Side-chain swaps in an antibody Fv modelled against a Ruminococcus sporulation protein

A tryptophan on a strand of the target, a sporulation protein from Ruminococcus sp., lies where the third CDR loops of the starting antibody meet. Arginine and glutamate side chains lie nearby. Every structure and binding outcome here comes from computational prediction, and none from an assay.

Target, possibly one domain of the protein: MIAVNQKPIFADRIELSGNTDIYFDRCRRLLECTDMLMLLEAGGHRIAVWGHSLSASDYSSSGLHISGEIRAIEFDGGL

Starting Fv: VH: EVQLEESGGGLVTPGGSLRLSCAASGYDISLYVTSWVRQTPEKRLEWVAFIWAFNNYISYPDTVKGRFTISRDDAKNTLYLQMSSLQSEDTAMYYCTRWGVVSKGYWGRGTTLTVSS VL: QAVVTQESALTTSPGETVTLTCRSSTGAMTAGDATNWVQEKPDHLFTGLIGATSIRFAGVPVRFSGSLIGGKAALTITGAQTEDEAIYFCALWNLDHKVFGGGTKLTVL

A model of the two together, with the target as the first chain:
């Protein structure tokens, strides 16, 4: 079950595949990268991805892929 | 402006039940992580329940699990805490909060629960 | 079960830099603990300051900053002001639970 704290207004695309993979079309910065928490900036928001056994891959100007057991996604109110 | 207003506190004897309410204004309560946090007479803060923006994920600490139930009425923009089997250690000021890891924290002014014989 | 420890009281003066710390009994704190800092002023007025260890919330004065220092979460007030006199709580946050510290009473004289 994926929980989201806010519906953001995004120019970018976020794709979820079940509860195991999330892809961001653009990621401005990856702020923290741990097995339980990924913090990033994308689409004018700070975003927290919570889970277990998380890993980040394909981090570039063209996106970011987070994989693992994704439990929750939280957006701020905007930067 | 974001405001949270708790109500429903009072004096209850051990084993009793009570429901707290929290009216939210200035935002849509269904879009944020919301929770109940209590401050004991010893001034310790304790989390007692939270509910994520989707109403499918709810969490409680072991100390209240099975006795307390958090719920949200999206049409009334209101958060509830149904409490049963109350014990003296549940005596506290109960706060309704909106906050997460990256979302700004807002707190109400609290409502007092006293459990005493 | 984690116990979160904070200084019980600290005293500072206007214009001074003061650092409050937050330590977990389970070991060195990391970004995964997602520490939040909350300010309590008289008459039960709570204001969120910092999330995710270092993210200053909108509207919070820039003199407040959060970090990890030596395995502890830290709240630093650079150039303390008299209105900063308050009780400051840290909280470890994760998906399933939250643990609060005992709070630090900051006096500004």
């Amino acid at each position: 079950m994926i929980a989201v704290n806010q519906k953001p207004i995004f120019a970018d695309r976020i794709e979820l595949s079940g509860n195991t993979d999330i892809y961001f079309d653009r990621c401005r910065r990856l702020l923290e990268c741990t097995d339980m928490l990924m913090l990033l900036e994308a689409g004018g928001h700070r975003i927290a991805v919570w889970g277990h056994s998380l890993s980040a891959s394909d981090y570039s100007s063209s996106g970011l892929h987070i994989s693992g057991e994704i439990r929750a996604i939280e957006f701020d109110g905007g930067l | 402006e974001v405001q949270l207003e708790e109500s429903g506190g009072g004096l209850v004897t051990p084993g009793g039940s009570l429901r707290l309410s929290c009216a939210a204004s200035g935002y849509d309560i269904s879009l944020y992580v919301t929770s109940w946090v209590r401050q004991t007479p010893e001034k310790r803060l304790e989390w007692v329940a939270f509910i994520w923006a989707f109403n499918n994920y709810i969490s409680y600490p072991d100390t209240v699990k099975g006795r307390f139930t958090i719920s949200r009425d999206d049409a009334k923009n209101t958060l509830y805490l149904q409490m049963s089997s109350l014990q003296s250690e549940d005596t506290a000021m109960y706060y309704c909060t909106r906050w997460g890891v990256v979302s700004k924290g807002y707190w109400g002014r609290g409502t007092t629960l006293t459990v005493s014989s | 079960q984690a116990v979160v420890t904070q200084e019980s009281a600290l005293t500072t003066s206007p214009g001074e830099t003061v650092t409050l710390t937050c330590r977990s009994s389970t070991g060195a704190m990391t970004a995964g603990d997602a520490t939040n800092w909350v300010q309590e002023k008289p008459d039960h007025l709570f204001t969120g300051l910092i999330g995710a260890t270092s993210i200053r919330f909108a509207g919070v004065p820039v003199r407040f900053s959060g970090s990890l220092i030596g395995g502890k979460a830290a709240l630093t007030i650079t150039g303390a002001q008299t209105e900063d006199e308050a009780i400051y709580f840290c909280a470890l946050w994760n998906l399933d639970h939250k643990v609060f510290g005992g709070g630090t009473k900051l006096t500004v004289l």

Binder residues carry H: or L: for the heavy or light chain, and target residues have no prefix. Numbering is sequential along each chain and follows no antibody scheme. Each variant is made from the best design so far, initially the starting Fv.

The first variant is H:Y32D/H:N56Q/H:V101Y. H:Y32 in CDR-H1 rests against Q6, and H:N56 in CDR-H2 has no consistent partner. H:V101 in CDR-H3 lies on W50 while its backbone hydrogen-bonds to E74. The swaps are expected to weaken the complex greatly. The model cannot place this variant reliably, so the loss cannot be traced to any one swap.

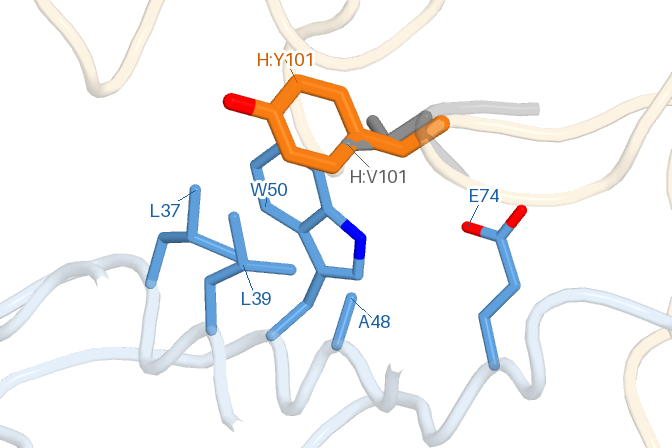
H:V101Y near target L37, W50 and E74, with the old side chain in gray, the new one in orange and target residues in blue. Throughout, dashed lines are the polar contacts of just the one model drawn; the discussion ignores those that don't recur across predictions.

H:V101Y/L:G32H pairs the same tyrosine with a swap in CDR-L1, where L:G32 only grazes T34, M36, L37 and W50. For this variant, predicted affinity falls. H:Y101 keeps the valine's contacts and reaches L37, and L:H32 meets T34, but H:L31 loses K7. Two larger side chains in this area may hinder the fit elsewhere.

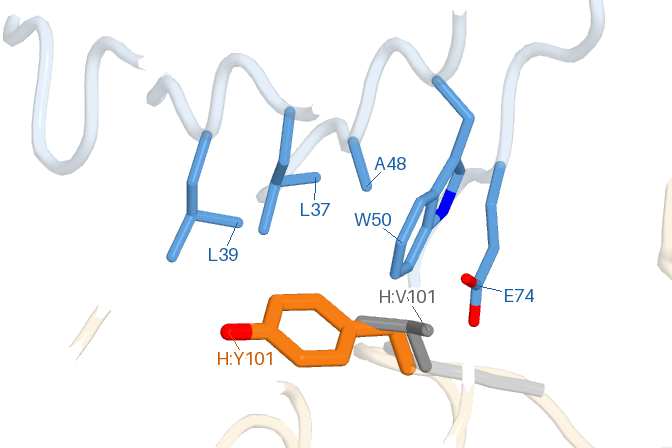
H:V101Y with target L37, L39, A48, W50 and E74.

In H:Y57F/L:A34L/L:L95I, the original H:Y57 of CDR-H2 brushes A3 and R71, L:A34 of CDR-L1 touches W50, and L:L95 of CDR-L3 lies against R71. The predicted outcome is a loss of affinity. The binder repositions, with H:F57 on R71, L:L34 on L37 and W50, and L:I95 against W50, G51, H52 and R71. These broader contacts do not explain the loss.

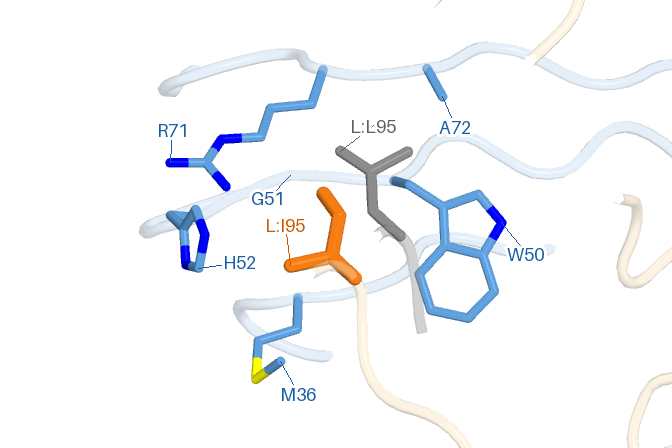
L:L95I with target W50, G51, H52 and R71.

H:Y32K/L:A31V/L:I55L alters the residues touching Q6, E32 and R46, respectively, the last from CDR-L2. With these swaps introduced, computed affinity drops. H:K32 hydrogen-bonds to the backbone of F75, and both light-chain positions keep their partners. H:S103 gains D76, while H:F54 loses V4. The new hydrogen bond may not repay the loss of the tyrosine's broad ring.

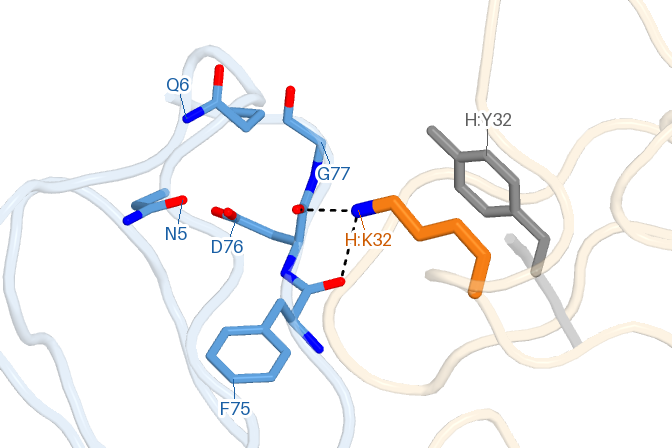
H:Y32K with target Q6, F75 and D76.

H:Y57F/L:A31S/L:G32D removes the hydroxyl from the tyrosine near A3 and R71. It also changes the alanine on E32 and the glycine that skims T34, M36, L37 and W50. If the binder acquires these swaps, the complex is predicted to be much less stable. No trustworthy placement emerges. An aspartate could be repelled by the nearby E32 and D35, though this remains conjecture.

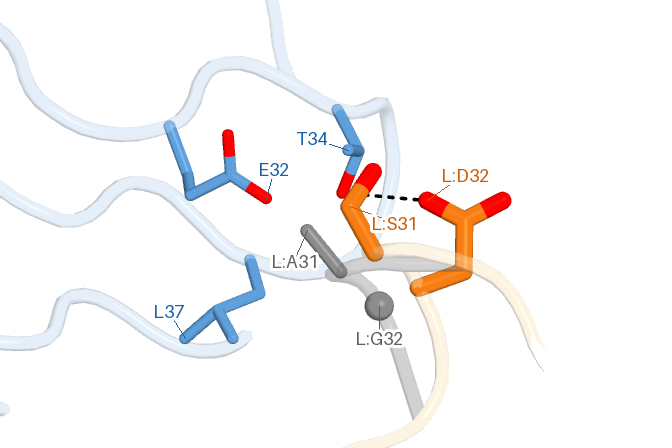
L:A31S/L:G32D with target E32, T34 and L37.

H:Y32P/L:D96E replaces the tyrosine on Q6 and lengthens a CDR-L3 aspartate that lightly touches R71. Relative to the best design so far, it is predicted to bind far worse. Its position on the target is uncertain. Proline restricts the backbone and could distort CDR-H1, but its effect cannot be separated from that of the glutamate.

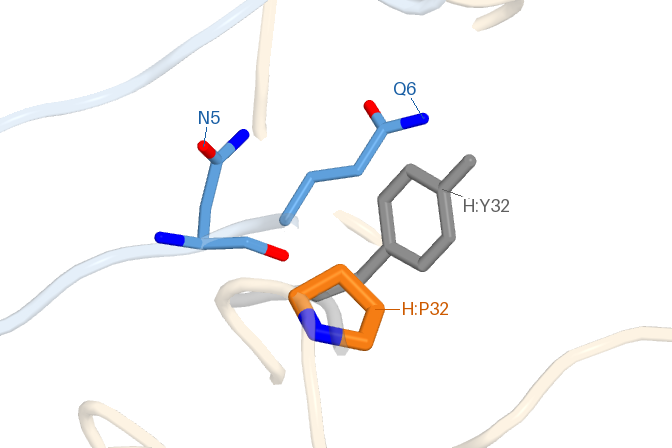
H:Y32P near target N5 and Q6, with the variant laid onto the earlier design's pose.

In H:L31M/H:S103E/L:D96L, the outgoing H:L31 contacts K7 and L:D96 brushes R71. H:S103 in CDR-H3 hydrogen-bonds to E74 through both backbone and side chain. The combination is expected to weaken the complex sharply, and the model settles on no dependable arrangement. A plausible contributor is the exchange of a hydroxyl for a negative charge beside the negatively charged E74.

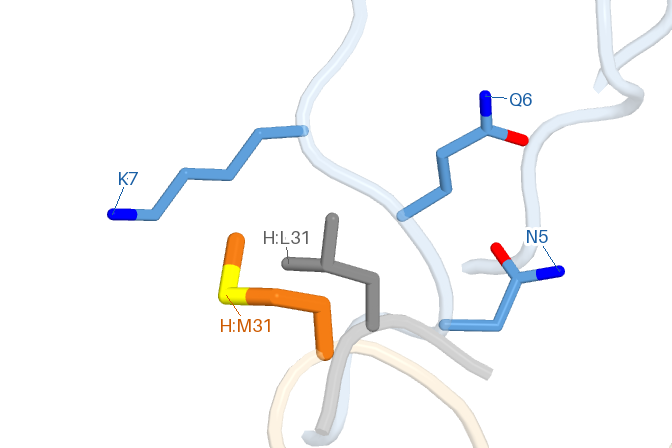
H:L31M near target N5, Q6 and K7, with the variant laid onto the earlier design's pose.

H:Y32L/H:W52N/L:L95F changes the tyrosine on Q6, the CDR-H2 tryptophan spanning A3, N5 and A72, and the leucine on R71. For this variant, predicted affinity falls steeply. The binding geometry is unresolved, although losing the large nonpolar face of H:W52 could be costly. None of the variants so far displaces the starting Fv.

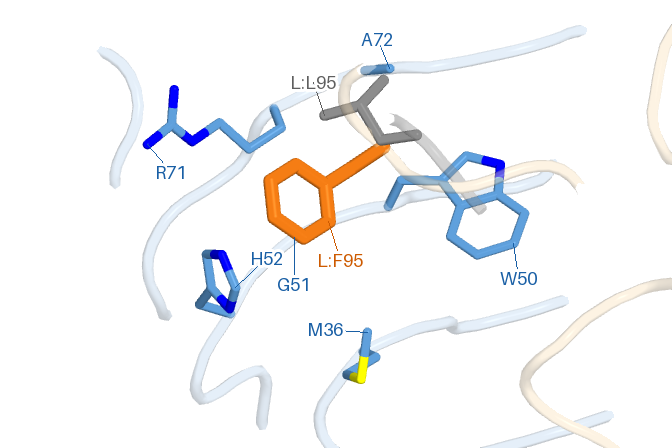
L:L95F with target W50, G51, H52 and R71.

H:N55D/L:L95I combines a swap at a CDR-H2 asparagine that lacks a regular partner with one at the leucine on R71. The predicted outcome is a gain of affinity, and both swaps are carried forward. H:D55 forms a salt bridge with R71, and L:I95 contacts M36, G51, H52 and R71. As the binder moves, H:W52 reaches R71, and H:A53 and H:Y32 hydrogen-bond to the backbones of R71 and L79, respectively. H:L31 leaves K7 and H:F54 leaves V4. The charge pairing is an attractive explanation, since L:L95I also appeared in a losing variant, but neither swap is tested alone.

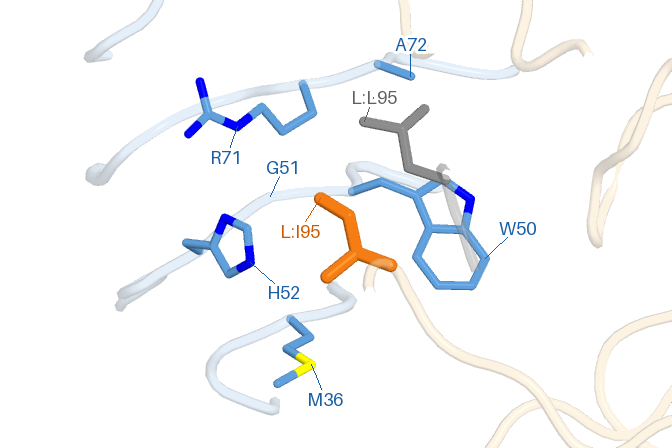
L:L95I with target M36, G51, H52 and R71.

H:F54L/H:S103T/L:A34V builds on this design, in which H:F54 lies against L16, R71, A72 and I73, H:S103 bonds to E74, and L:A34 grazes W50. With the swaps introduced, computed affinity holds about steady, and they are not kept. H:L54 trades L16 for I70 and forms a backbone hydrogen bond with R71. H:T103 preserves the bonds to E74 and fits more closely against it, L:V34 meets W50, and H:V2 reaches L79. These conservative swaps may be individually neutral or may offset one another.

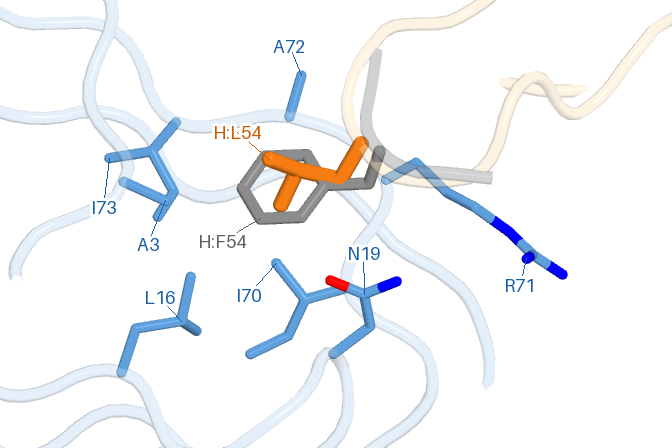
H:F54L with target L16, I70, R71, A72 and I73.

H:D55G/H:Y57F/L:I95V trims the residues around R71: the salt-bridging aspartate, the tyrosine now on H52 and R71, and the isoleucine spanning M36, G51, H52 and R71. With them trimmed, the modelled complex is much less stable. H:G55 only skims M1, H:F57 retains just R71, and L:V95 retains G51 and R71. H:F54 also loses A72, and L:D96 loses a hydrogen bond to H52. The loss probably reflects the missing salt bridge together with poorer coverage of H52.

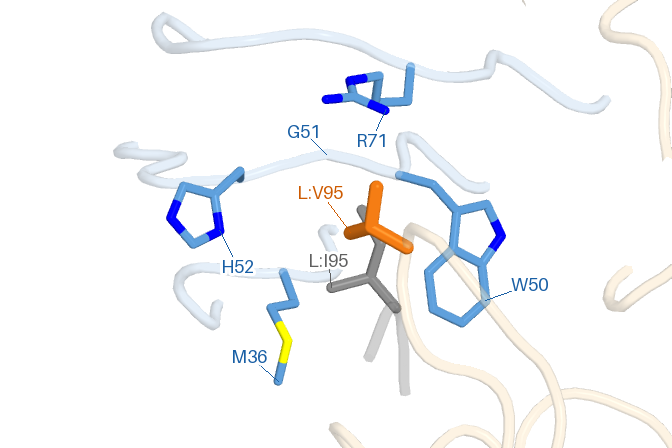
L:I95V with target M36, G51, H52 and R71.

In H:A53P/H:F54L/L:G32S, the original H:A53 touches A72 and shares a backbone hydrogen bond with R71. H:F54 covers L16 and R71 to I73, and L:G32 grazes T34. Relative to the best design so far, the variant is predicted to bind better, and all three swaps are kept. H:P53 stays on A72, while H:L54 adds I70 and takes over the backbone bond to R71. L:S32 lightly touches D35 and M36. L:I95 exchanges M36 for W50, and H:Y32 loses its bond to L79. Proline may steady CDR-H2 in a shape that suits this strand, though the credit cannot be divided.

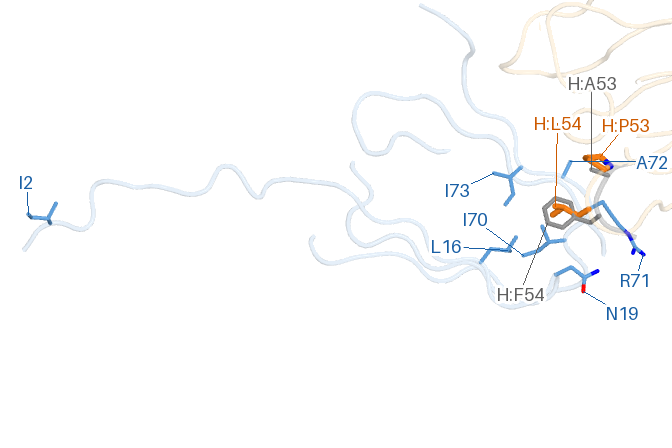
H:A53P/H:F54L with target L16, I70, R71, A72 and I73.

H:S103T/L:S54N/L:K98M changes the serine bonded to E74 and two residues, in CDR-L2 and CDR-L3, with no persistent target contact. The swaps are expected to strengthen the complex, and they are carried forward. H:T103 keeps the serine's hydrogen bonds, the new light-chain residues remain without steady partners, and H:V102 loses A48. The contacts do not account for the gain, and H:S103T was earlier part of a neutral variant.

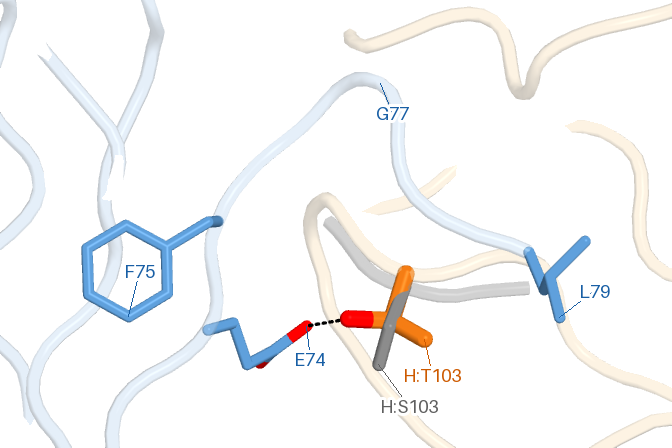
H:S103T with target E74, F75 and L79.

L:W93I/L:N94T alters the CDR-L3 tryptophan on W50 and the neighbouring asparagine, now on M36. For this variant, predicted affinity falls. L:I93 still meets W50, but L:T94 only brushes M36 and W50, and L:A34 loses W50. New contacts of H:V102 with A48, H:T103 with E74 and L:I95 with M36 apparently do not compensate. Isoleucine may cover the flat ring of W50 less well than another tryptophan does.

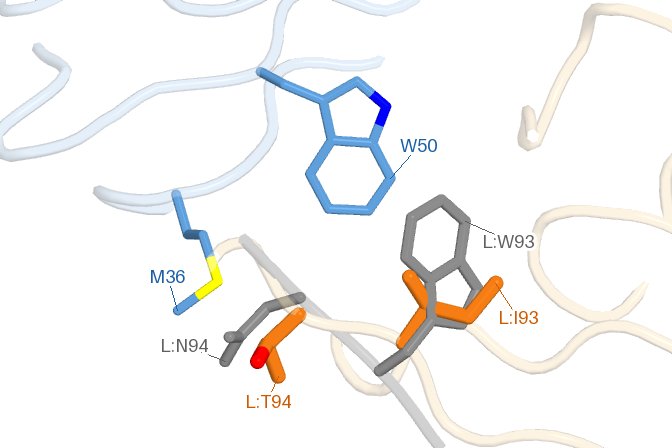
L:W93I/L:N94T with target M36 and W50.

H:G100Y/H:V102K enlarges two CDR-H3 residues. H:G100 grazes E74, while H:V102 contacts R46, E74, F75 and D76 and hydrogen-bonds to E74 through its backbone. The predicted outcome is a large loss of affinity. H:Y100 lies against A72 and E74. H:K102 keeps the backbone bond and gains A48 but loses F75 and D76, and L:I55 loses L39. The tyrosine may crowd the loop, and the lysine brings a positive charge beside R46 without forming a salt bridge to either nearby acid.

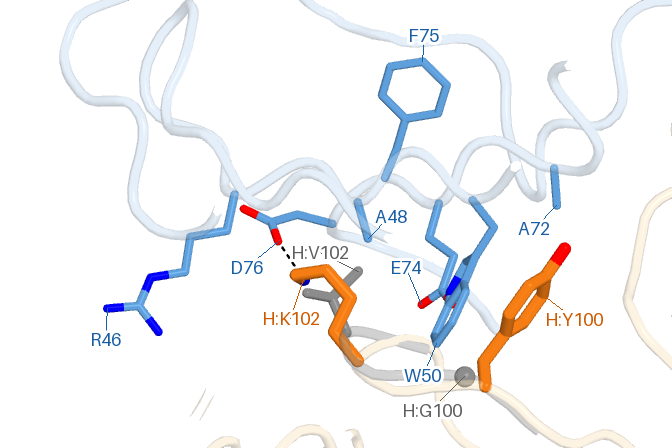
H:G100Y/H:V102K with target R46, A72, E74, F75 and D76.

In H:Y27F/H:L54D/L:D96E, the outgoing H:Y27 of CDR-H1 skims L79, and L:D96 hydrogen-bonds to H52. H:L54 lies along I70, R71 and A72 with its backbone bonded to R71. With these swaps introduced, computed affinity drops sharply. The binder is displaced, leaving H:D54 on M1, H:F27 without a stable partner and L:E96 only just reaching H52. H:W52 loses R71, H:P53 loses A72, and H:D55 loses a hydrogen bond to N19, although H:V102, H:T103 and L:A31 pick up A48, the F75 backbone and E32, respectively. A carboxylate probably suits the largely nonpolar seat of H:L54 poorly, which could unsettle the whole of CDR-H2.

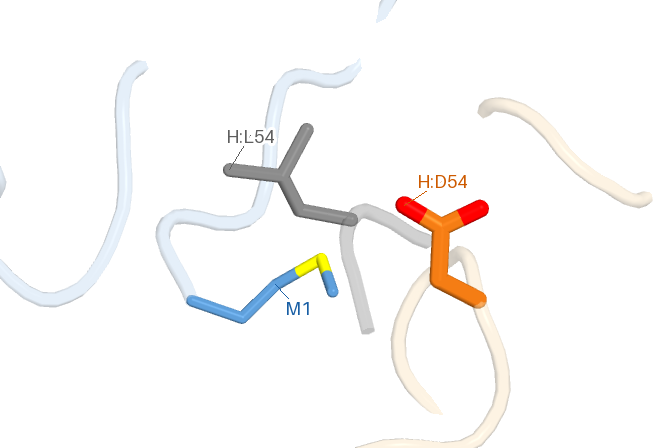
H:L54D near target M1, with the old binder laid onto the new pose.

H:G100L/L:W93F/L:I95A changes the glycine beside E74, the tryptophan on W50, and the isoleucine spanning W50, G51, H52 and R71. If the binder takes these swaps, the complex is predicted to be far less stable. H:L100 contacts E74 and L:F93 stays on W50, but L:A95 keeps only G51 and a backbone hydrogen bond to R71. L:D96 gains a salt bridge with R71, and H:V102 gains A48. Meanwhile H:D55 loses its bond to N19, H:Y57 leaves H52, and H:T103 loses its side-chain bond to E74. Added bulk in CDR-H3 and reduced coverage by CDR-L3 probably both contribute.

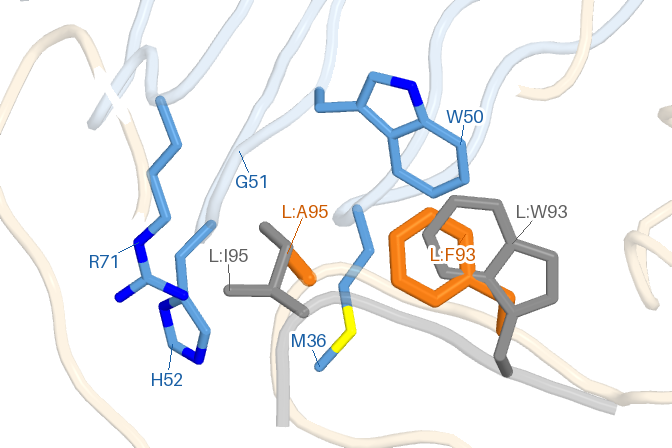
L:W93F/L:I95A with target W50, G51, H52 and R71.

The best design overall carries H:A53P/H:F54L/H:N55D/H:S103T and L:G32S/L:S54N/L:L95I/L:K98M. It is predicted to bind far better than the starting Fv, and its interface is modelled with confidence.

Final Fv: VH: EVQLEESGGGLVTPGGSLRLSCAASGYDISLYVTSWVRQTPEKRLEWVAFIWPLDNYISYPDTVKGRFTISRDDAKNTLYLQMSSLQSEDTAMYYCTRWGVVTKGYWGRGTTLTVSS VL: QAVVTQESALTTSPGETVTLTCRSSTGAMTASDATNWVQEKPDHLFTGLIGATNIRFAGVPVRFSGSLIGGKAALTITGAQTEDEAIYFCALWNIDHMVFGGGTKLTVL

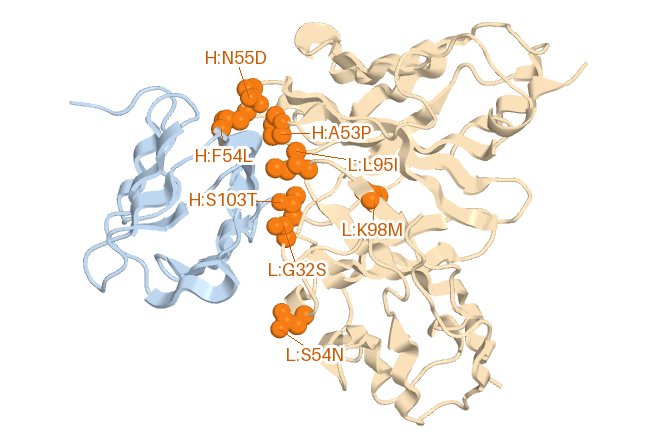
The whole final complex, with the target in pale blue, the binder in pale orange and side chains that differ from the start as orange spheres.

The predictions favor a binder that engages W50, R71 and E74 together, although grouped swaps make each single-position preference an inference. Around W50 they favor aromatic and branched nonpolar side chains: H:W52, H:V101, L:W93 and L:I95, with a small L:A34 alongside. R71 is best served by the salt bridge from H:D55, which also bonds to N19. H:P53 and a nonpolar H:L54 follow the adjoining strand, and H:Y57 covers R71 and H52, the latter also bonded by L:D96. E74 takes backbone hydrogen bonds from H:V101, H:V102 and H:T103, plus a hydroxyl from serine or threonine at H:103. At the margins, a small, neutral L:S32 meets D35 and M36, L:I55 covers L39 and R46, and H:R98 bonds to the L79 backbone.

The predictions disfavor variants with bulk at H:100 or H:101, lysine at H:102, an acid at H:54, H:103 or L:32, or smaller residues at H:52, H:55, L:93 or L:95. Every variant that replaces H:Y32, H:Y57 or L:D96 is also predicted to bind worse. Added contact alone is a poor guide, and the modelled target rewards designs that keep the packing on W50 and the polar bonds to R71 and E74 intact.